Scientist: How does a nanobody grip a site where an exposed strand edge runs beside a hydrophobic groove rimmed with both kinds of charge? The target is the addiction module toxin RelE from the Parcubacteria group.

Target: MYIIKESKKFRKSTRKYLRSGRIERENIESIVRILAIGGKLESKHKDHELKGRLQGVRECHMESDLLLLYQMDEENRTLLLINIGSHSELFK

Starting nanobody: QVQLQESGGGLVQAGGSLRLSCTTSGLTSSNYSLSWFRQAPGEEREFVGAINRRTGRTDYADSVKGRFTISRDNAKNTFYLQMNSLKTEDTAVYYCAAMDLGGQLFDGSRVYWGQGTQVTVSS

Predicted structure:
């Protein structure tokens, strides 16, 4: 069993993109349900671990040129949804 | 105590069909997504398809589109995976998993999965 948690920033960014119609809940849900069971994302999502100061954080590509930042805590079976946004928004 | 139980696995020849069942209990919310995954030995878990219990919306992996169909019987708390035109690469342990969608987004959502049922497709 996994528990999903959201950062404040993820919640704010996601509500913004949902309200504007740039994403649909199903776009995020389709990725989250795979991550939450330790499953493999399809190669189109370019899922990978970030380096350096962000080591342990993973990035994958979503629809509409948006990225999802997340972290898996395997010990506590927790998926943390950190943020969603364009590359420039996430890495200024 | 949430429980998911898969059944209906077995041995089938390539080109054949098989229907899997997933019976759920202990889910108090009517708003959840049920997914089918599969895992062959030495491989990562692969998404097969999903259905939203409340809305009936479905989504499928490209590798199974047109061959597999997910359906539901909400009165029996049971979901089905109809597998047609089976190929040897469909051989795997098949799992169902449920993600609780009760919140506004995903915060606090729990994801549960069953013990799996073996599907073996022979040539």
């Amino acid at each position: 069993m996994y528990i999903i948690k959201e950062s404040k920033k993820f919640r704010k960014s996601t509500r913004k993109y949902l309200r504007s119609g740039r994403i649909e809940r199903e776009n995020i849900e389709s990725i989250v349900r795979i991550l939450a069971i330790g499953g493999k994302l399809e190669s189109k999502h370019k899922d990978h671990e970030l380096k350096g100061r962000l080591q342990g954080v993973r990035e994958c590509h979503m629809e509409s040129d948006l990225l999802l930042l997340y972290q898996m805590d395997e010990e506590n079976r927790t998926l943390l949804l950190i943020n969603i946004g364009s590359h420039s928004e996430l890495f200024k | 105590q949430v429980q998911l139980q898969e059944s209906g696995g077995g041995l089938v020849q390539a080109g054949g069909s098989l229907r899997l069942s997933c019976t759920t209990s202990g889910l108090t919310s009517s708003n959840y997504s049920l997914s089918w995954f599969r895992q062959a030995p030495g491989e990562e878990r692969e998404f097969v398809g999903a259905i939203n219990r409340r809305t009936g919306r479905t989504d499928y992996a490209d590798s199974v589109k047109g061959r597999f169909t997910i359906s539901r019987d909400n009165a029996k708390n049971t979901f089905y995976l109809q597998m047609n035109s089976l190929k040897t690469e469909d051989t795997a342990v098949y799992y169902c998993a449920a993600m609780d969608l009760g919140g506004q987004l995903f915060d606090g959502s729990r994801v549960y999965w069953g013990q799996g049922t073996q599907v073996t497709v022979s040539s």

Colleague: The structures are models, so every effect on binding is a prediction too. Numbering runs sequentially along each chain, and replacements are always in the binder.

Scientist: What about A50Y/D107Y? A50 in CDR2 touches target R33, while D107 in CDR3 hydrogen-bonds to target E6 and pairs with R11.

Colleague: That mutant scores far below the start. Y50 reaches target E26, but Y107 keeps only a backbone bond to E6, and binder D59 loses its salt bridge to R33. Either bulky ring could be responsible.

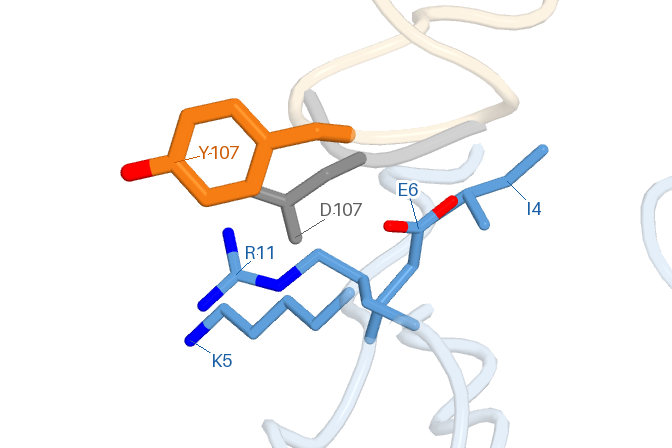
D107Y beside target I4, K5, E6 and R11, with the old side chain gray, the new orange and target residues blue. In every panel, a dashed line is a polar contact in that particular model; only those that persist from model to model count as bonds in the text.

Scientist: And S33T/T55S? S33 in CDR1 grazes target E29 and R33; T55 in CDR2 has no lasting contact.

Colleague: It scores about level with the start, which remains the running best. T33 hydrogen-bonds to E29, perhaps offset by lost framework packing on target I34 and I37.

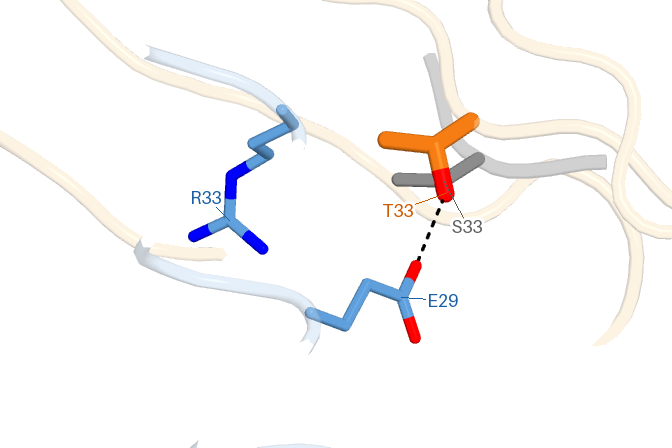
S33T with target E29 and R33.

Scientist: In CDR3, L101 rests on target E29, and S109 meets target I4 through packing and a backbone bond. What does L101N/S109Y do?

Colleague: It scores below the start. Y109 contacts target I4, E29 and V32 but loses the backbone bond, and N101 hardly reaches the target. Added side-chain contact may not compensate for lost strand pairing.

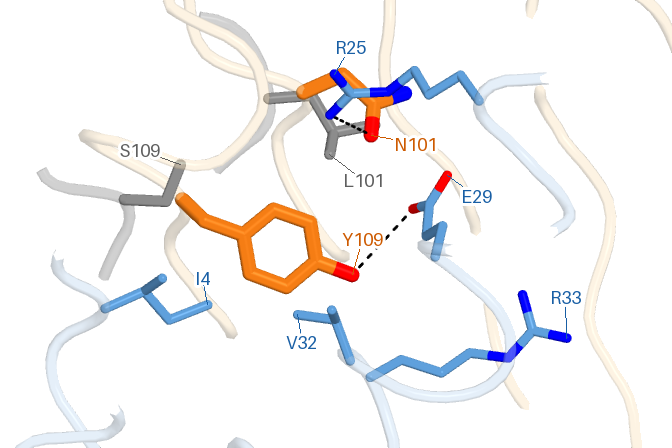
L101N/S109Y with target I4, R25, E29 and V32.

Scientist: F106 sits in the groove among target I4, I28, V32 and L81, and R110 lies against target M1 and I3. What of F106N/R110P?

Colleague: This falls far below the start, with no reliable placement on the target. Asparagine probably fills the greasy groove poorly, and proline may distort the paired strand, but their effects are inseparable here.

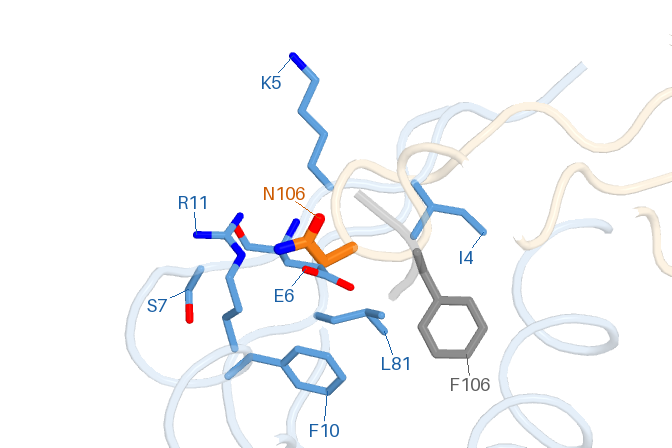
F106N overlaid on the earlier pose, near target I4, F10 and L81.

Scientist: How about D59G/D107G, at the aspartates that pair with target R33 and R11?

Colleague: The mutant scores far below the start, and its docking is uncertain. Glycine removes both charges and may loosen the loops.

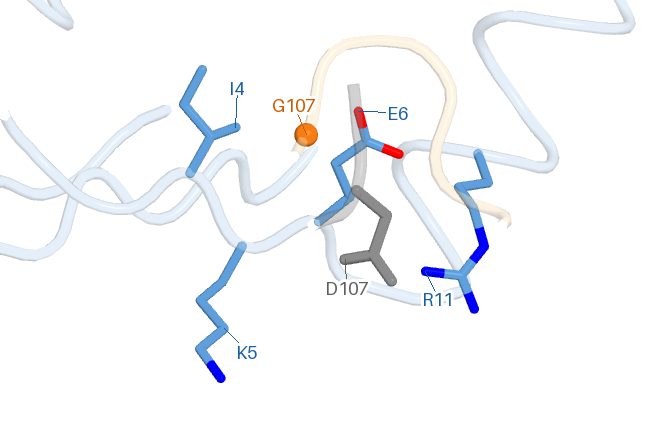
D107G with target I4, K5, E6 and R11.

Scientist: R57 in CDR2 forms a salt bridge with target E26, and Q104 in CDR3 hydrogen-bonds to target R15. What happens with R57N/Q104E?

Colleague: It scores above the start and becomes the running best. E104 forms a salt bridge with R15, N57 leaves the interface, and binder D107 loses its bridge to target R11. The new charge pair plausibly helps, though neither replacement appears alone.

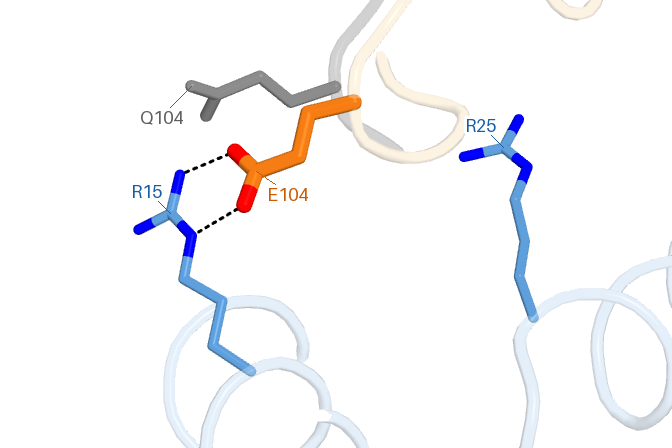
Q104E with target R15 and R25.

Scientist: With both carried forward, what about L101M/S109L, where the old residues touch target E29 and I4?

Colleague: That scores below the running best. M101 adds a backbone bond to target R25, but L109 stops packing on I4 and binder F106 loses target V32. Poorer seating in the groove may explain it.

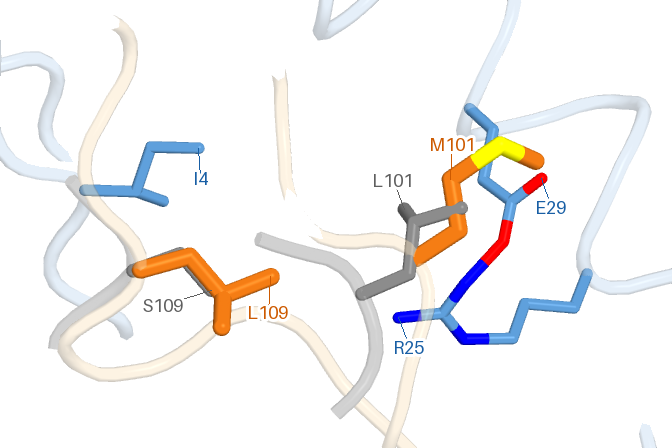
L101M/S109L with target I4, R25 and E29.

Scientist: And F106Y/D107G, changing the ring in the groove and its neighbor on target E6?

Colleague: It comes in below the running best. Y106 stays in the groove and bonds to the backbone of target E29, while G107 retains only its backbone bond to E6. Burying a hydroxyl or losing the aspartate could each be costly.

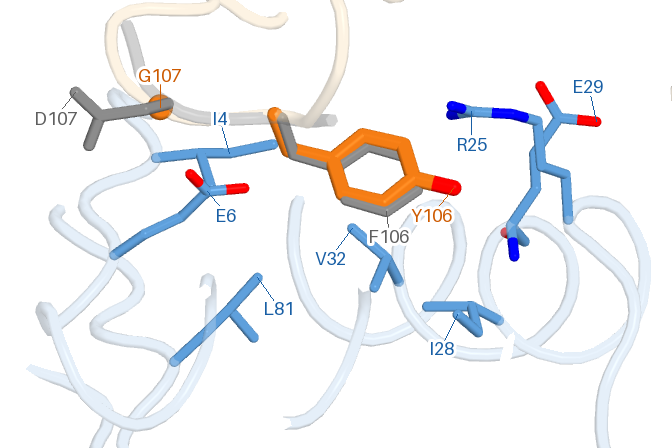
F106Y/D107G with target I4, E6, E29 and V32.

Scientist: What does E104Y/D107S do, given that E104 pairs with target R15 and D107 bonds to the backbone of target E6?

Colleague: It scores far below the running best. Y104 merely leans on R15 and loses a backbone bond to target R25; S107 lacks the aspartate's bond to E6. Packing seems a poor substitute for these polar links.

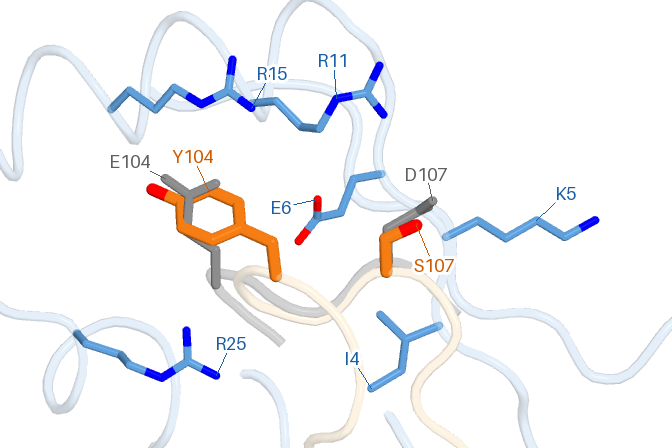
E104Y/D107S with target E6, R11, R15 and R25.

Scientist: Consider E104A/G108W. Again E104 pairs with target R15, and G108 bonds backbone to backbone with target I4.

Colleague: The mutant lands far below the running best, without a dependable binding geometry. Alanine cannot form the salt bridge, and tryptophan may not fit where glycine meets the strand.

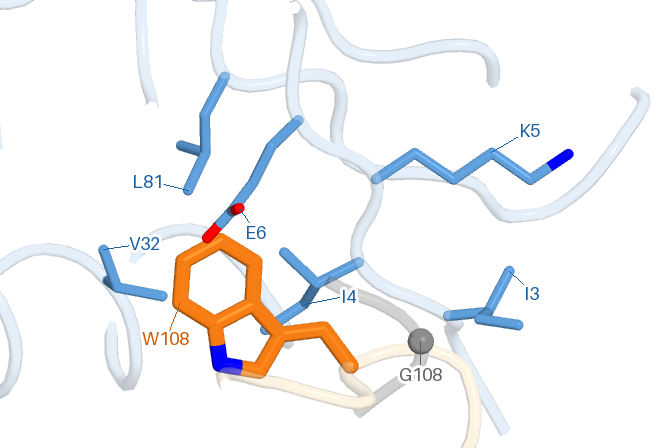
G108W overlaid on the earlier pose, near target I3, I4, K5 and E6.

Scientist: What about S33W/F106I? S33 only brushes target R33, while F106 spans the groove.

Colleague: It scores below the running best. W33 packs against target E26 and R33, but I106 loses target R25, I28 and E29. Isoleucine is probably too short to span the groove.

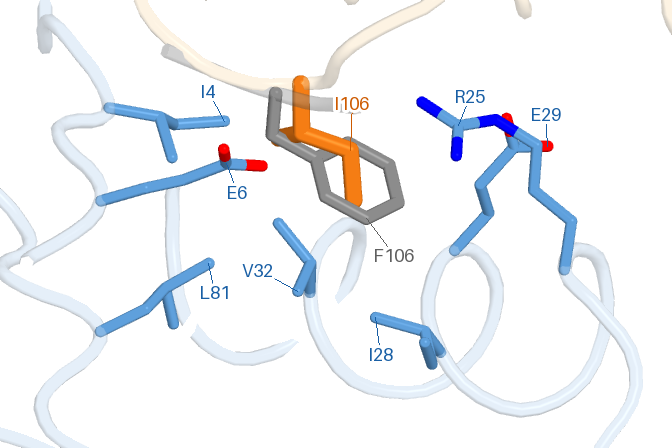
F106I with target I4, R25, I28, E29, V32 and L81.

Scientist: L101 touches target E29; L105 nestles among target E6, R11 and T14, its backbone bonded to R25. How does L101I/L105Y fare?

Colleague: Below the running best. I101 makes only glancing contact, and Y105 keeps just T14. Shape apparently matters beyond hydrophobicity.

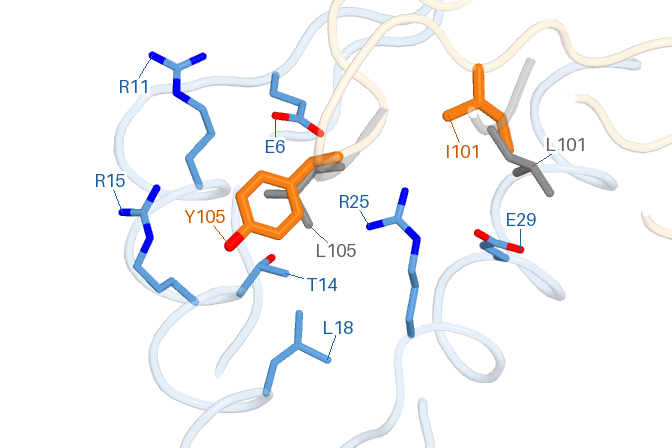
L101I/L105Y with target E6, R11, T14, R25 and E29.

Scientist: And L105I/S109R, at that same leucine and the serine on target I4?

Colleague: This scores below the running best. R109 preserves the serine's contacts, whereas I105 holds only target R11. That points tentatively to isoleucine's branching near the backbone.

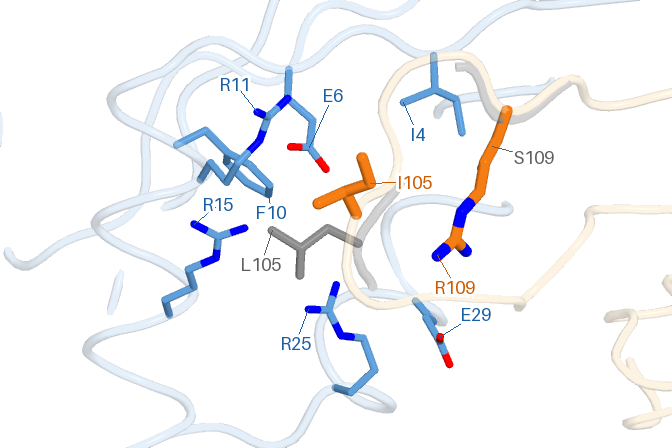
L105I/S109R with target I4, E6, R11 and R25.

Scientist: What of D59F/D107Y, where the aspartates engage target R33 and E6?

Colleague: It scores far below the running best, and no trustworthy complex emerges. Phenylalanine cannot balance the arginine's charge, and tyrosine may lose the aspartate's hydrogen bond, but the blame cannot be divided.

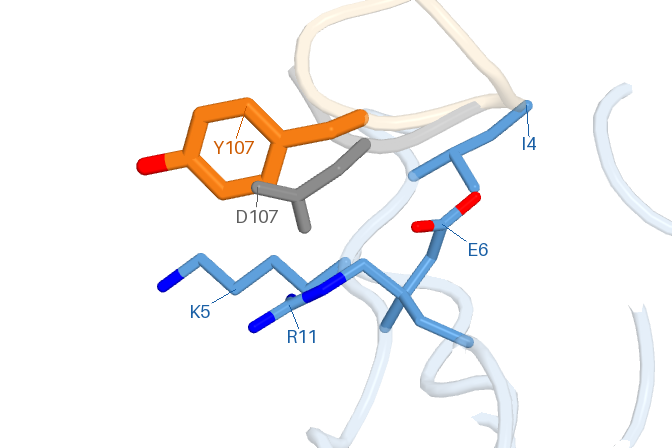
D107Y with target I4, K5, E6 and R11.

Scientist: How about S33Y/L105H? S33 skims target R33, and L105 contacts target E6, R11, T14 and R25.

Colleague: The result is far below the running best. Y33 hydrogen-bonds to target E26 and E29, but H105 loses T14 and R25, and binder E104 loses its bridge to target R15. Disturbing CDR3 seems to outweigh the new bonds.

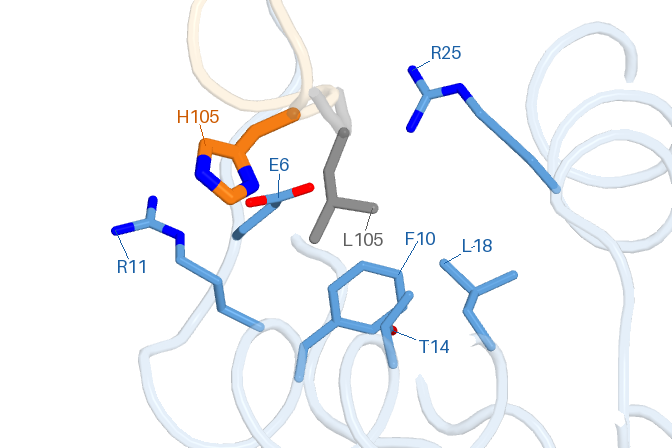
L105H with target E6, R11, T14 and R25.

Scientist: What happens with L101Y/F106W? Both old residues touch target E29, F106 from inside the groove.

Colleague: It scores above the running best and takes its place. W106 keeps the groove contacts and adds target F10, both new side chains hydrogen-bond to E29, and binder M99 gains target I4 and V32. Fuller packing and donors for the acidic rim probably help, though credit belongs to the pair.

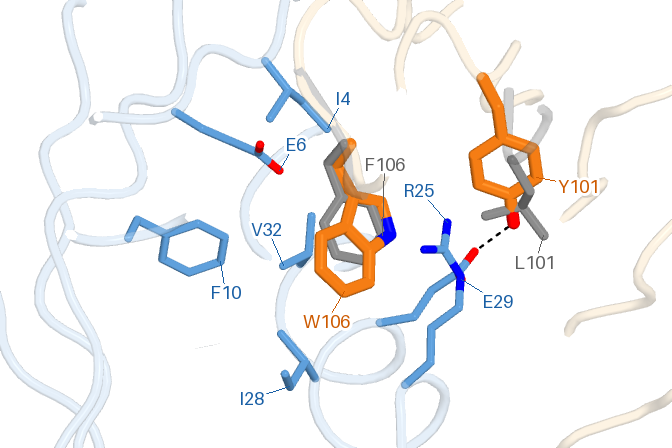
L101Y/F106W with target I4, F10, I28, E29 and V32.

Scientist: From there, what about S35Y/R110F? S35 in CDR1 scarcely meets target R33, and R110 covers target M1 and I3.

Colleague: That mutant scores far below the running best. Its placement is too uncertain for contacts to explain why.

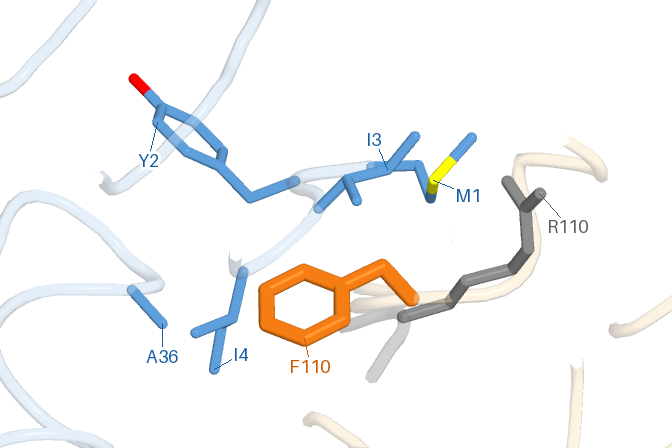
R110F overlaid on the earlier pose, near target M1, Y2 and I3.

Scientist: Which design is best overall?

Colleague: The one carrying R57N/L101Y/Q104E/F106W. It scores far above the start, with a confidently predicted interface.

Final nanobody: QVQLQESGGGLVQAGGSLRLSCTTSGLTSSNYSLSWFRQAPGEEREFVGAINRRTGNTDYADSVKGRFTISRDNAKNTFYLQMNSLKTEDTAVYYCAAMDYGGELWDGSRVYWGQGTQVTVSS

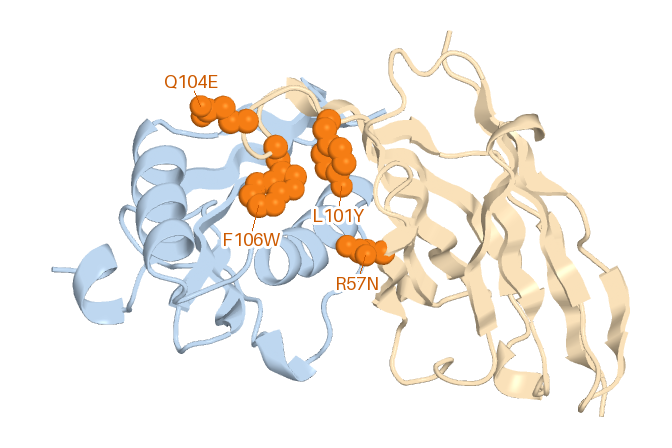
The final complex, with the target pale blue, the binder pale orange and side chains that differ from the start as orange spheres.

Scientist: So what does this target want from a binder?

Colleague: The predictions favor a CDR3 whose backbone, at 107 to 109 and 111, pairs with target E6, I4 and Y2, while a large aromatic at 106 fills the groove. Around the rim they favor leucine at 105, hydrogen-bond donors at 101 and 106 for target E29, and acids at 104 and 59 for target R15 and R33. Binder framework residues F37, F47 and W113 cover the hydrophobic patch at target I34 and I37.

They also favor keeping binder D107, G108, S109 and R110, although all the evidence comes from paired replacements. Avoid shrinking the groove anchor, reshaping the leucine at 105, or trading backbone pairing for extra bulk.